Biochemist: The target is a crossover junction endodeoxyribonuclease from Schitoviridae: MKTSLKIVGCDPSWRNWGIAIGNVSLATGDLKIIDMRVILTGIKEDHTKRKSQLDIESAELLCEGVRNAIDGADIVTVEVPYGSQNASAAKGQGICMGVLGSVKEDHFVYVTPQSVKKIIGDPKATKGDVVRWCVARHPEAPWPMHQGKVNISKAEHMADAIVSIYAAAQTKEFKQLISEYKNANQV

The starting nanobody, numbered sequentially along its chain, is: QVQLQESGGGLVQAGGSLRLSCAASGGTFSLYSMGWFRQAPGKEREFVAASDWDGGITYYADSVRGRFTISRDNAKNTVYLEMNSLKPEDTAVYYCAASEDFIFGLSSPETYDFWGQGTQVTVSS

Folding the sequences together gives this model.
């Protein structure tokens, strides 16, 4: 019988895929962020390989990292653009969609960039503002630190992944999953 | 900005019932998650119950689960707390609170941006 759910938020990026892993109490709805990651690709160029080979390797790293992070997850939340007006207008977006298509399961809840933007509510919010918003709500999460302060440049992708969880929580799909789990566990 | 006004408090005998109301004005009520908290003299404010913006998900403190029911009527911009089987330890000032757009952390007072003034509930033995 479960007392909490494992929830994984994703901020897809072909270079810096953000991941936040948390638990939600079925009794109280409290969300605790217990782990955060960034899947890094393309850090080094390899001039002995074609660009397409490096792109395939980036996609492989993303699939492996995402599958590892979502293993055992009860809900996965993912920010996905509306779909390109120009159909695969950017290679990175295409790689991310391919990764999502490879790893998705029934318990994925997709959110739009617009819904994520609404969570913060300030159109002038900087990356640092988003990180501070998340730290204020999850001060006990394992934030990357530098000299006793949160390292904003390392944390920004992790924070975006947390915001995807908050955006998903506004959706009927997410609320229905929560209700089903509460009913199944008599909470 | 939303403003909250509690009502329905009073004196009741143990085992009795009360229904608290919290009327909201200003803002768009259907965008808020709503919570009830209580504070007895000399104690910290404690969580009682919460409802998301459409009532689809509710949470209760263990001490009140099964006895208290939170509900809301978005057409009347009102959230309710129906309290049954009241005990002397339920004696407290009850506060209504509102939070924009969150369903996480509804048991924590820090989640809520707007608070009512409170209504006294006294349960005599």
């Amino acid at each position: 019988m479960k007392t909490s759910l494992k929830i994984v938020g994703c901020d897809p990026s072909w270079r810096n895929w953000g991941i936040a892993i948390g638990n939600v109490s079925l009794a109280t709805g409290d969300l605790k962020i217990i782990d955060m990651r960034v899947i890094l690709t393309g850090i080094k160029e390899d001039h002995t390989k074609r660009k397409s080979q490096l792109d395939i390797e980036s996609a492989e790293l993303l699939c492996e990292g995402v599958r590892n992070a979502i293993d055992g997850a009860d809900i996965v939340t993912v920010e996905v653009p509306y779909g390109s007006q120009n159909a695969s207008a950017a290679k990175g977006q295409g790689i991310c969609m391919g990764v999502l298509g490879s790893v998705k399961e029934d318990h994925f809840v997709y959110v739009t960039p617009q819904s994520v933007k609404k969570i913060i509510g300030d159109p002038k919010a900087t990356k640092g503002d988003v990180v501070r918003w998340c730290v204020a709500r999850h001060p006990e999460a394992p934030w990357p630190m530098h000299q006793g302060k949160v390292n904003i440049s390392k944390a920004e992708h992790m924070a975006d992944a947390i915001v995807s969880i908050y955006a998903a929580a506004q959706t009927k799909e997410f609320k229905q999953l929560i209700s089903e789990y509460k009913n199944a566990n008599q909470v | 900005q939303v403003q909250l006004q509690e009502s329905g408090g009073g004196l009741v005998q143990a085992g009795g019932s009360l229904r608290l109301s919290c009327a909201a004005s200003g803002g768009t009520f259907s965008l808020y998650s709503m919570g009830w908290f209580r504070q007895a003299p000399g104690k910290e404010r404690e969580f009682v119950a919460a409802s998301d913006w459409d009532g689809g998900i509710t949470y209760y403190a263990d001490s009140v689960r099964g006895r208290f029911t939170i509900s809301r009527d978005n057409a009347k911009n009102t959230v309710y707390l129906e309290m049954n089987s009241l005990k002397p330890e339920d004696t407290a000032v009850y506060y209504c609170a509102a939070s924009e757009d969150f369903i996480f952390g509804l048991s924590s007072p820090e989640t809520y941006d707007f608070w009512g003034q409170g209504t006294q509930v006294t349960v005599s033995s």

All structures and effects on binding here are a model's predictions, presumably reasonable but not measured.

What does the binder mutation G105->Y do to affinity?

Structural biologist: Predicted affinity drops sharply. G105, in CDR3, makes a backbone-to-backbone hydrogen bond with target G29, whereas the mutant has no reliable binding pose. Such a close approach of the chains may leave little room for a ring.

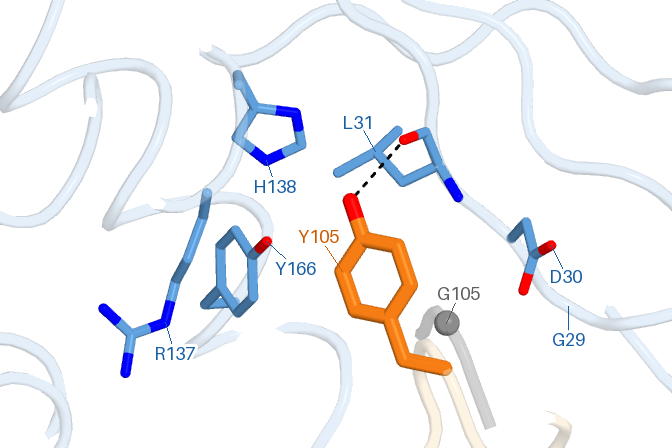
G105->Y near target G29, D30 and Y166, with the old residue gray, the new one orange and target residues blue. These views use one predicted model apiece and draw its polar contacts as dashes; the description keeps to bonds found in a majority of the models.

Biochemist: Imagine a mutant differing from the parent sequence only by D54->F. How does it compare?

Structural biologist: Its expected affinity is much lower. D54, in CDR2, only grazes target K175, yet with phenylalanine the model cannot place the binder convincingly. A negative charge near that lysine may matter more than the slight contact suggests.

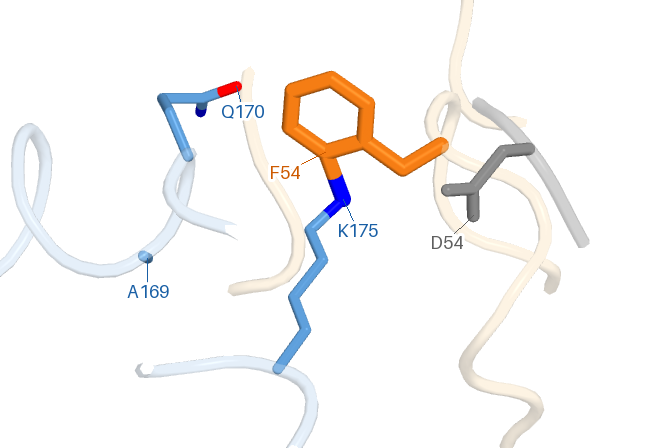
D54->F with target A169, Q170 and K175.

Biochemist: Is S108->L likely to harm binding?

Structural biologist: Yes, the predicted harm is severe. S108, in CDR3, has no consistent contact with the target, so lost contacts don't explain why leucine leaves the docking uncertain.

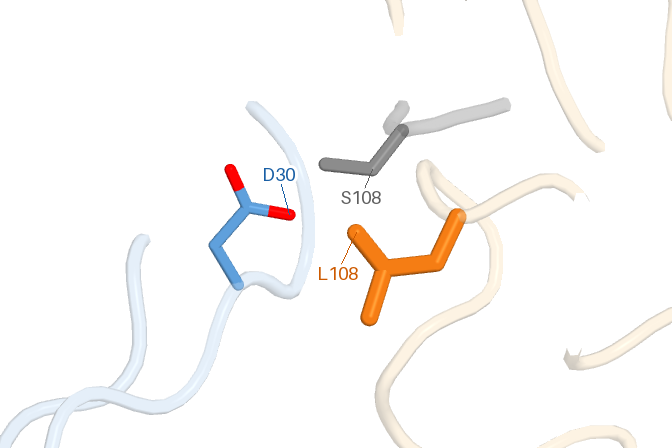
S108->L with target D30.

Biochemist: How does I57->Q affect affinity?

Structural biologist: Computed affinity falls steeply. I57, in CDR2, rests against target K175 and I178, and the mutant finds no dependable pose. A polar amide is probably a poor partner for the target's isoleucine and the hydrocarbon stem of its lysine.

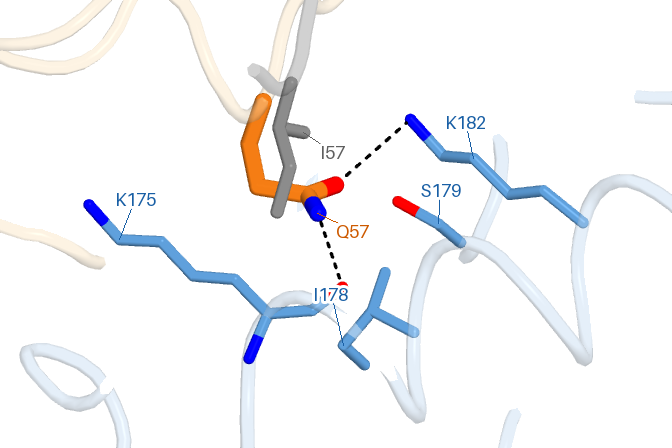
I57->Q with target K175, I178 and K182.

Biochemist: Suppose the only mutation is G105->R. How does that compare?

Structural biologist: Predicted affinity is lower than for the parent sequence. The backbone hydrogen bond to target G29 gives way to glancing contacts with target G29, D30, R137 and Y166. Since tyrosine also fares poorly, glycine's small size or backbone freedom seems important.

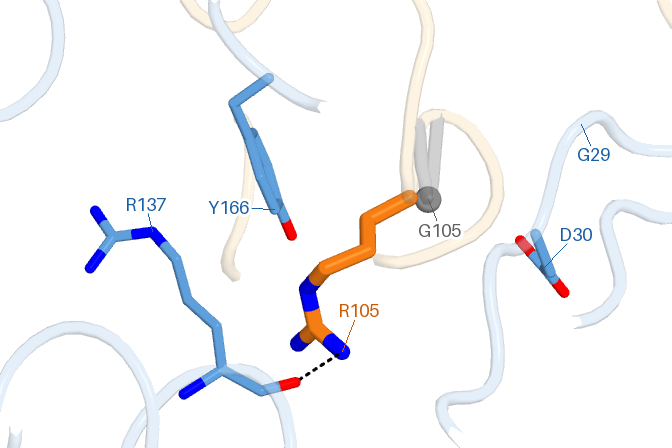
G105->R with target G29, D30, R137 and Y166.

Biochemist: Would Y59->H hurt binding?

Structural biologist: Yes, it is expected to hurt badly. Y59, in CDR2, lies against target A27, T28 and G29; with histidine, the binder's placement becomes doubtful. The smaller, more polar ring may cover that stretch less well.

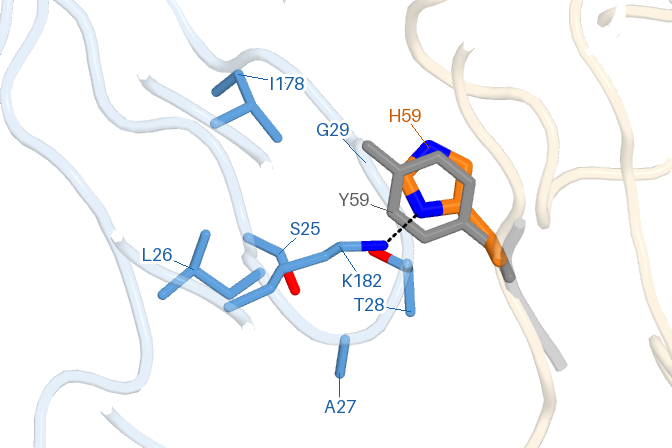
Y59->H with target A27, T28 and G29.

Biochemist: Evaluate F104->L for me.

Structural biologist: Modelled affinity decreases. F104, in CDR3, nestles among target V24, L31, I165, Y166, A169 and F174. Leucine keeps only V24, A169 and F174 of these. Elsewhere, binder Y60 gains a backbone hydrogen bond to target A27, binder R65 leans on that alanine, and binder D101 forms a salt bridge with target K118. These apparently cannot make up for an underfilled hydrophobic pocket.

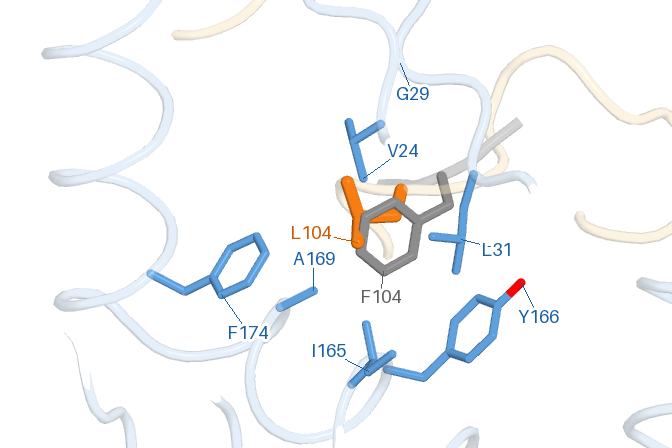
F104->L with target V24, L31, I165, Y166, A169 and F174.

Biochemist: Picture F104->Q instead. Where does it stand against the parent sequence?

Structural biologist: Far lower in predicted affinity. Phenylalanine's extensive packing gives way to no trustworthy pose at all, plausibly because burying an amide among hydrophobic side chains is costly.

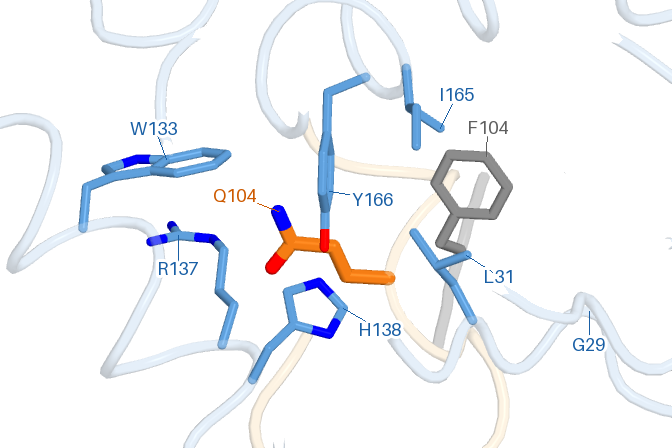
F104->Q, laid onto the parent sequence's pose, with target L31, I165 and Y166.

Biochemist: Is Y59->E likely to be harmful?

Structural biologist: Yes, very harmful by prediction. The model no longer settles on a complex. As with histidine, I infer that tyrosine's broad ring is hard to replace against target A27, T28 and G29.

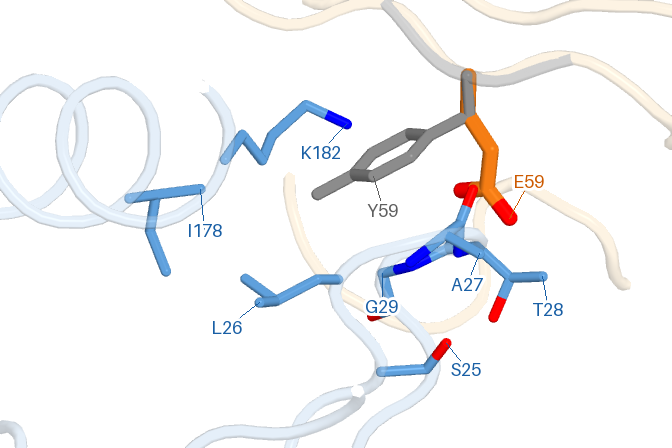
Y59->E, laid onto the parent sequence's pose, with target A27, T28 and G29.

Biochemist: What is the effect of D52->Q?

Structural biologist: A large decrease in expected affinity. D52, in CDR2, forms a salt bridge with target K175. Neutral glutamine cannot supply that charge pairing, which may be why the mutant lacks a reliable pose.

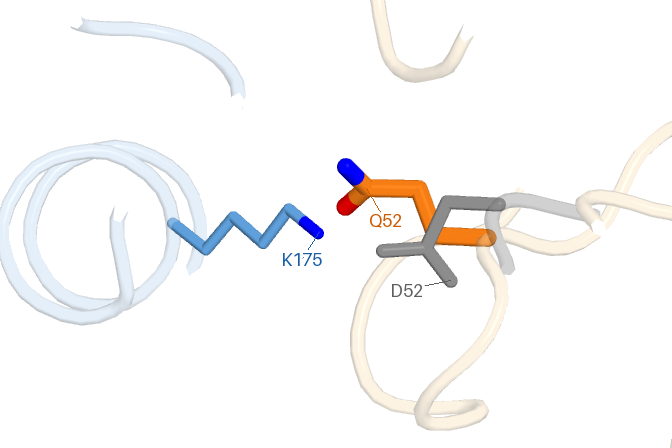
D52->Q with target K175.

Biochemist: Consider a mutant with only F102->N. How does its affinity compare?

Structural biologist: It is predicted to be higher. F102, in CDR3, sits against target W133, R137 and Y166, while asparagine makes no lasting contact. Meanwhile, binder Y59 gains packing against target K182. Removing the ring may let the binder seat differently, though the contacts alone don't explain the gain. This mutant becomes the parent sequence.

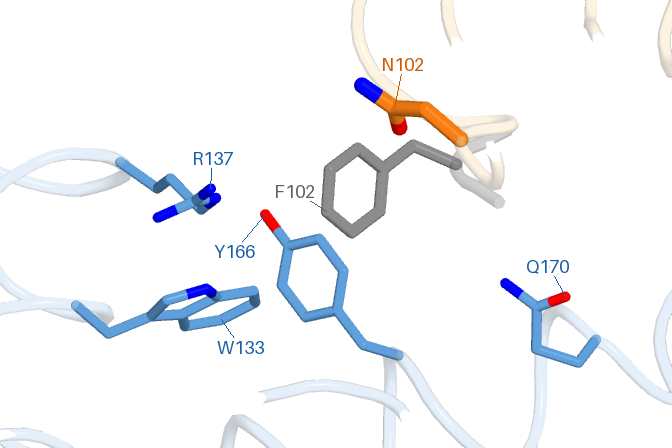
F102->N with target W133, R137 and Y166.

Biochemist: On that background, is S108->R likely to do harm?

Structural biologist: No, it is predicted to help. Where serine has no regular partner, arginine brushes target D30, and binder I103 picks up contact with target K175. Attraction to the aspartate could explain why arginine helps where leucine does not. The parent sequence now carries N102 and R108.

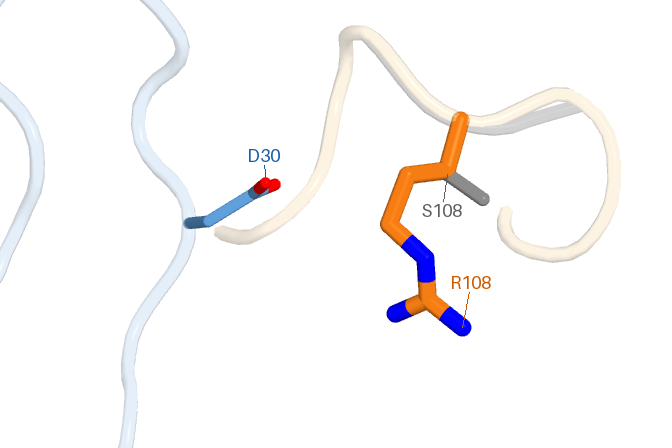
S108->R with target D30.

Biochemist: What does R108->Y do to affinity?

Structural biologist: Computed affinity decreases greatly. Arginine's light touch on target D30 is replaced by an uncertain binding mode. Together with leucine, this suggests that the position rewards positive charge and tolerates uncharged bulk poorly. R108 stays.

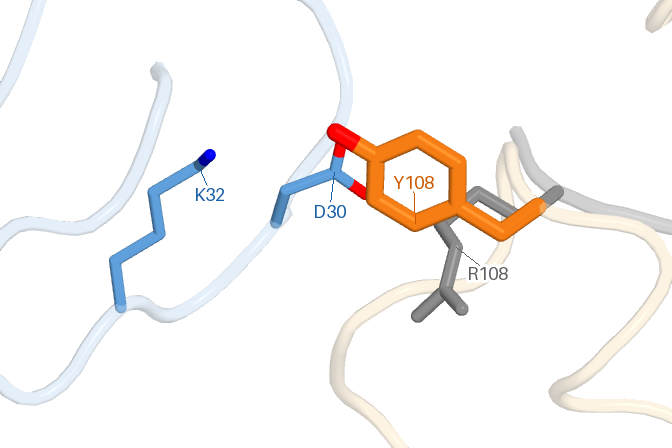
R108->Y with target D30 and K32.

Biochemist: Imagine the parent sequence with just D101->G. How does it compare?

Structural biologist: Its modelled affinity is higher. This CDR3 position makes a backbone hydrogen bond to target Q170 both before and after, so the contacts offer no explanation. Extra flexibility or removal of the charge might help. G101 joins the parent sequence.

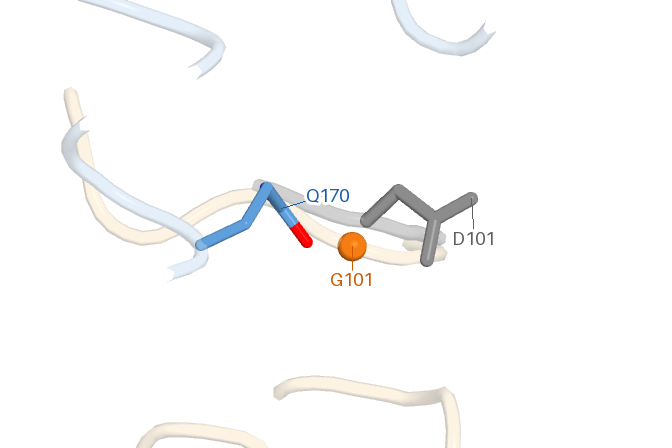
D101->G with target Q170.

Biochemist: Would D52->E be detrimental?

Structural biologist: Yes, strongly so in the prediction. Glutamate keeps the salt bridge with target K175 and also packs against it, but binder Y59 loses contact with target K182. The longer side chain may nudge CDR2 out of position. Given the glutamine result too, aspartate's short reach seems important, and charge alone is insufficient.

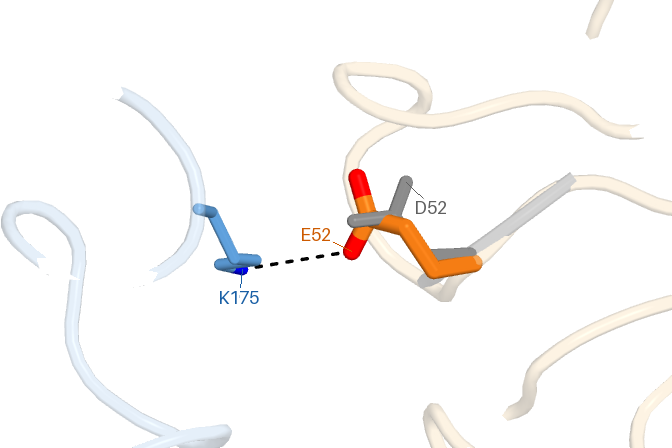
D52->E with target K175.

Biochemist: Assess the effect of L106->H.

Structural biologist: Predicted affinity falls a long way. L106, in CDR3, just skims target T28, and histidine skims target T28, G29 and D30. The losses lie elsewhere: backbone hydrogen bonds from binder G105 to target G29 and from binder G56 to target S179, plus the contact of binder Y59 with target K182. Leucine may therefore support the loop's shape.

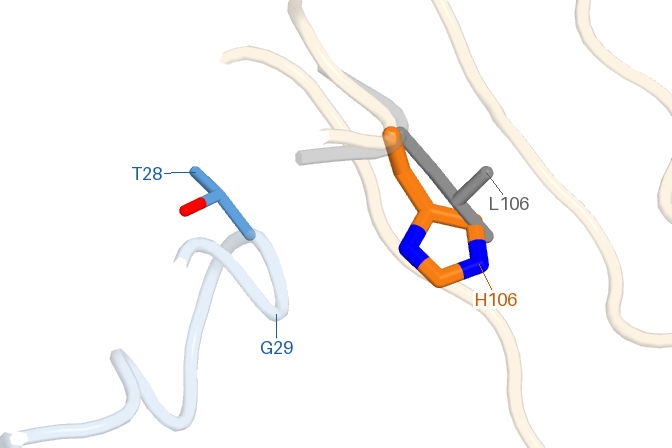
L106->H with target T28 and G29.

Biochemist: How would a mutant differing only by F104->I compare?

Structural biologist: Its expected affinity is lower. Isoleucine retains target V24, Y166, A169 and F174 but misses L31 and I165. New hydrogen bonds link binder Y60 to the backbone of target A27, and binder R108 to the backbones of target L31 and R137. However, binder W53 and G101 lose their contacts with target Q170, and binder G56 loses its bond to target S179. Like leucine, isoleucine seems too small for the pocket.

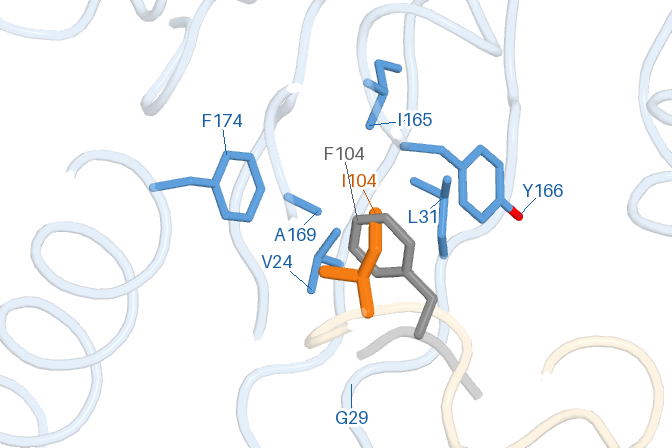
F104->I with target V24, L31, I165, Y166, A169 and F174.

Biochemist: Which design comes out best overall?

Structural biologist: The one combining D101->G, F102->N and S108->R, which has a confidently modelled interface and is predicted to bind far better than the start: QVQLQESGGGLVQAGGSLRLSCAASGGTFSLYSMGWFRQAPGKEREFVAASDWDGGITYYADSVRGRFTISRDNAKNTVYLEMNSLKPEDTAVYYCAASEGNIFGLSRPETYDFWGQGTQVTVSS

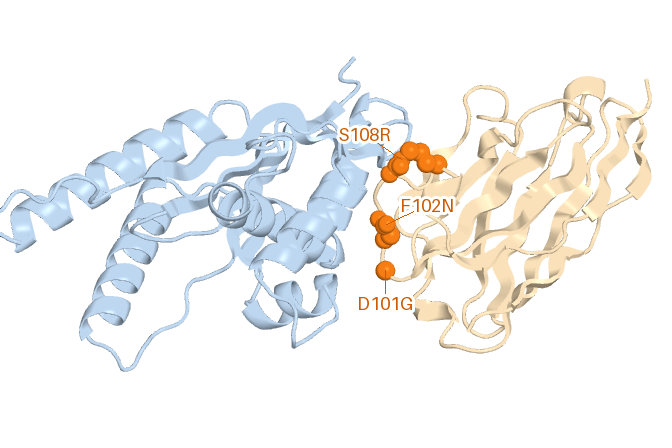
The final complex, with the target pale blue, the binder pale orange and the mutated residues as orange spheres.

Biochemist: So what does this target want from a binder?

Structural biologist: In CDR3, the predictions favor phenylalanine at 104, filling the hydrophobic pocket between the target's strand residues V24 and L31 and helical residues I165, Y166, A169 and F174. Beside it, they favor glycine at 105 for backbone pairing with target G29, leucine at 106, and arginine at 108, which forms a salt bridge with target D30 in the final model. Glycine at 101 and asparagine at 102 are preferred to the larger originals.

In CDR2, they favor aspartates at 52 and 54, both paired with target K175 in the final model, a hydrophobic isoleucine at 57 against target K175, I178 and K182, and tyrosine at 59 across target A27 to G29.

They disfavor smaller or polar replacements at binder positions 59 and 104, polar ones at 57 and 106, bulk at 105, large uncharged side chains at 54 and 108, and extra length at 52, even when the charge is kept.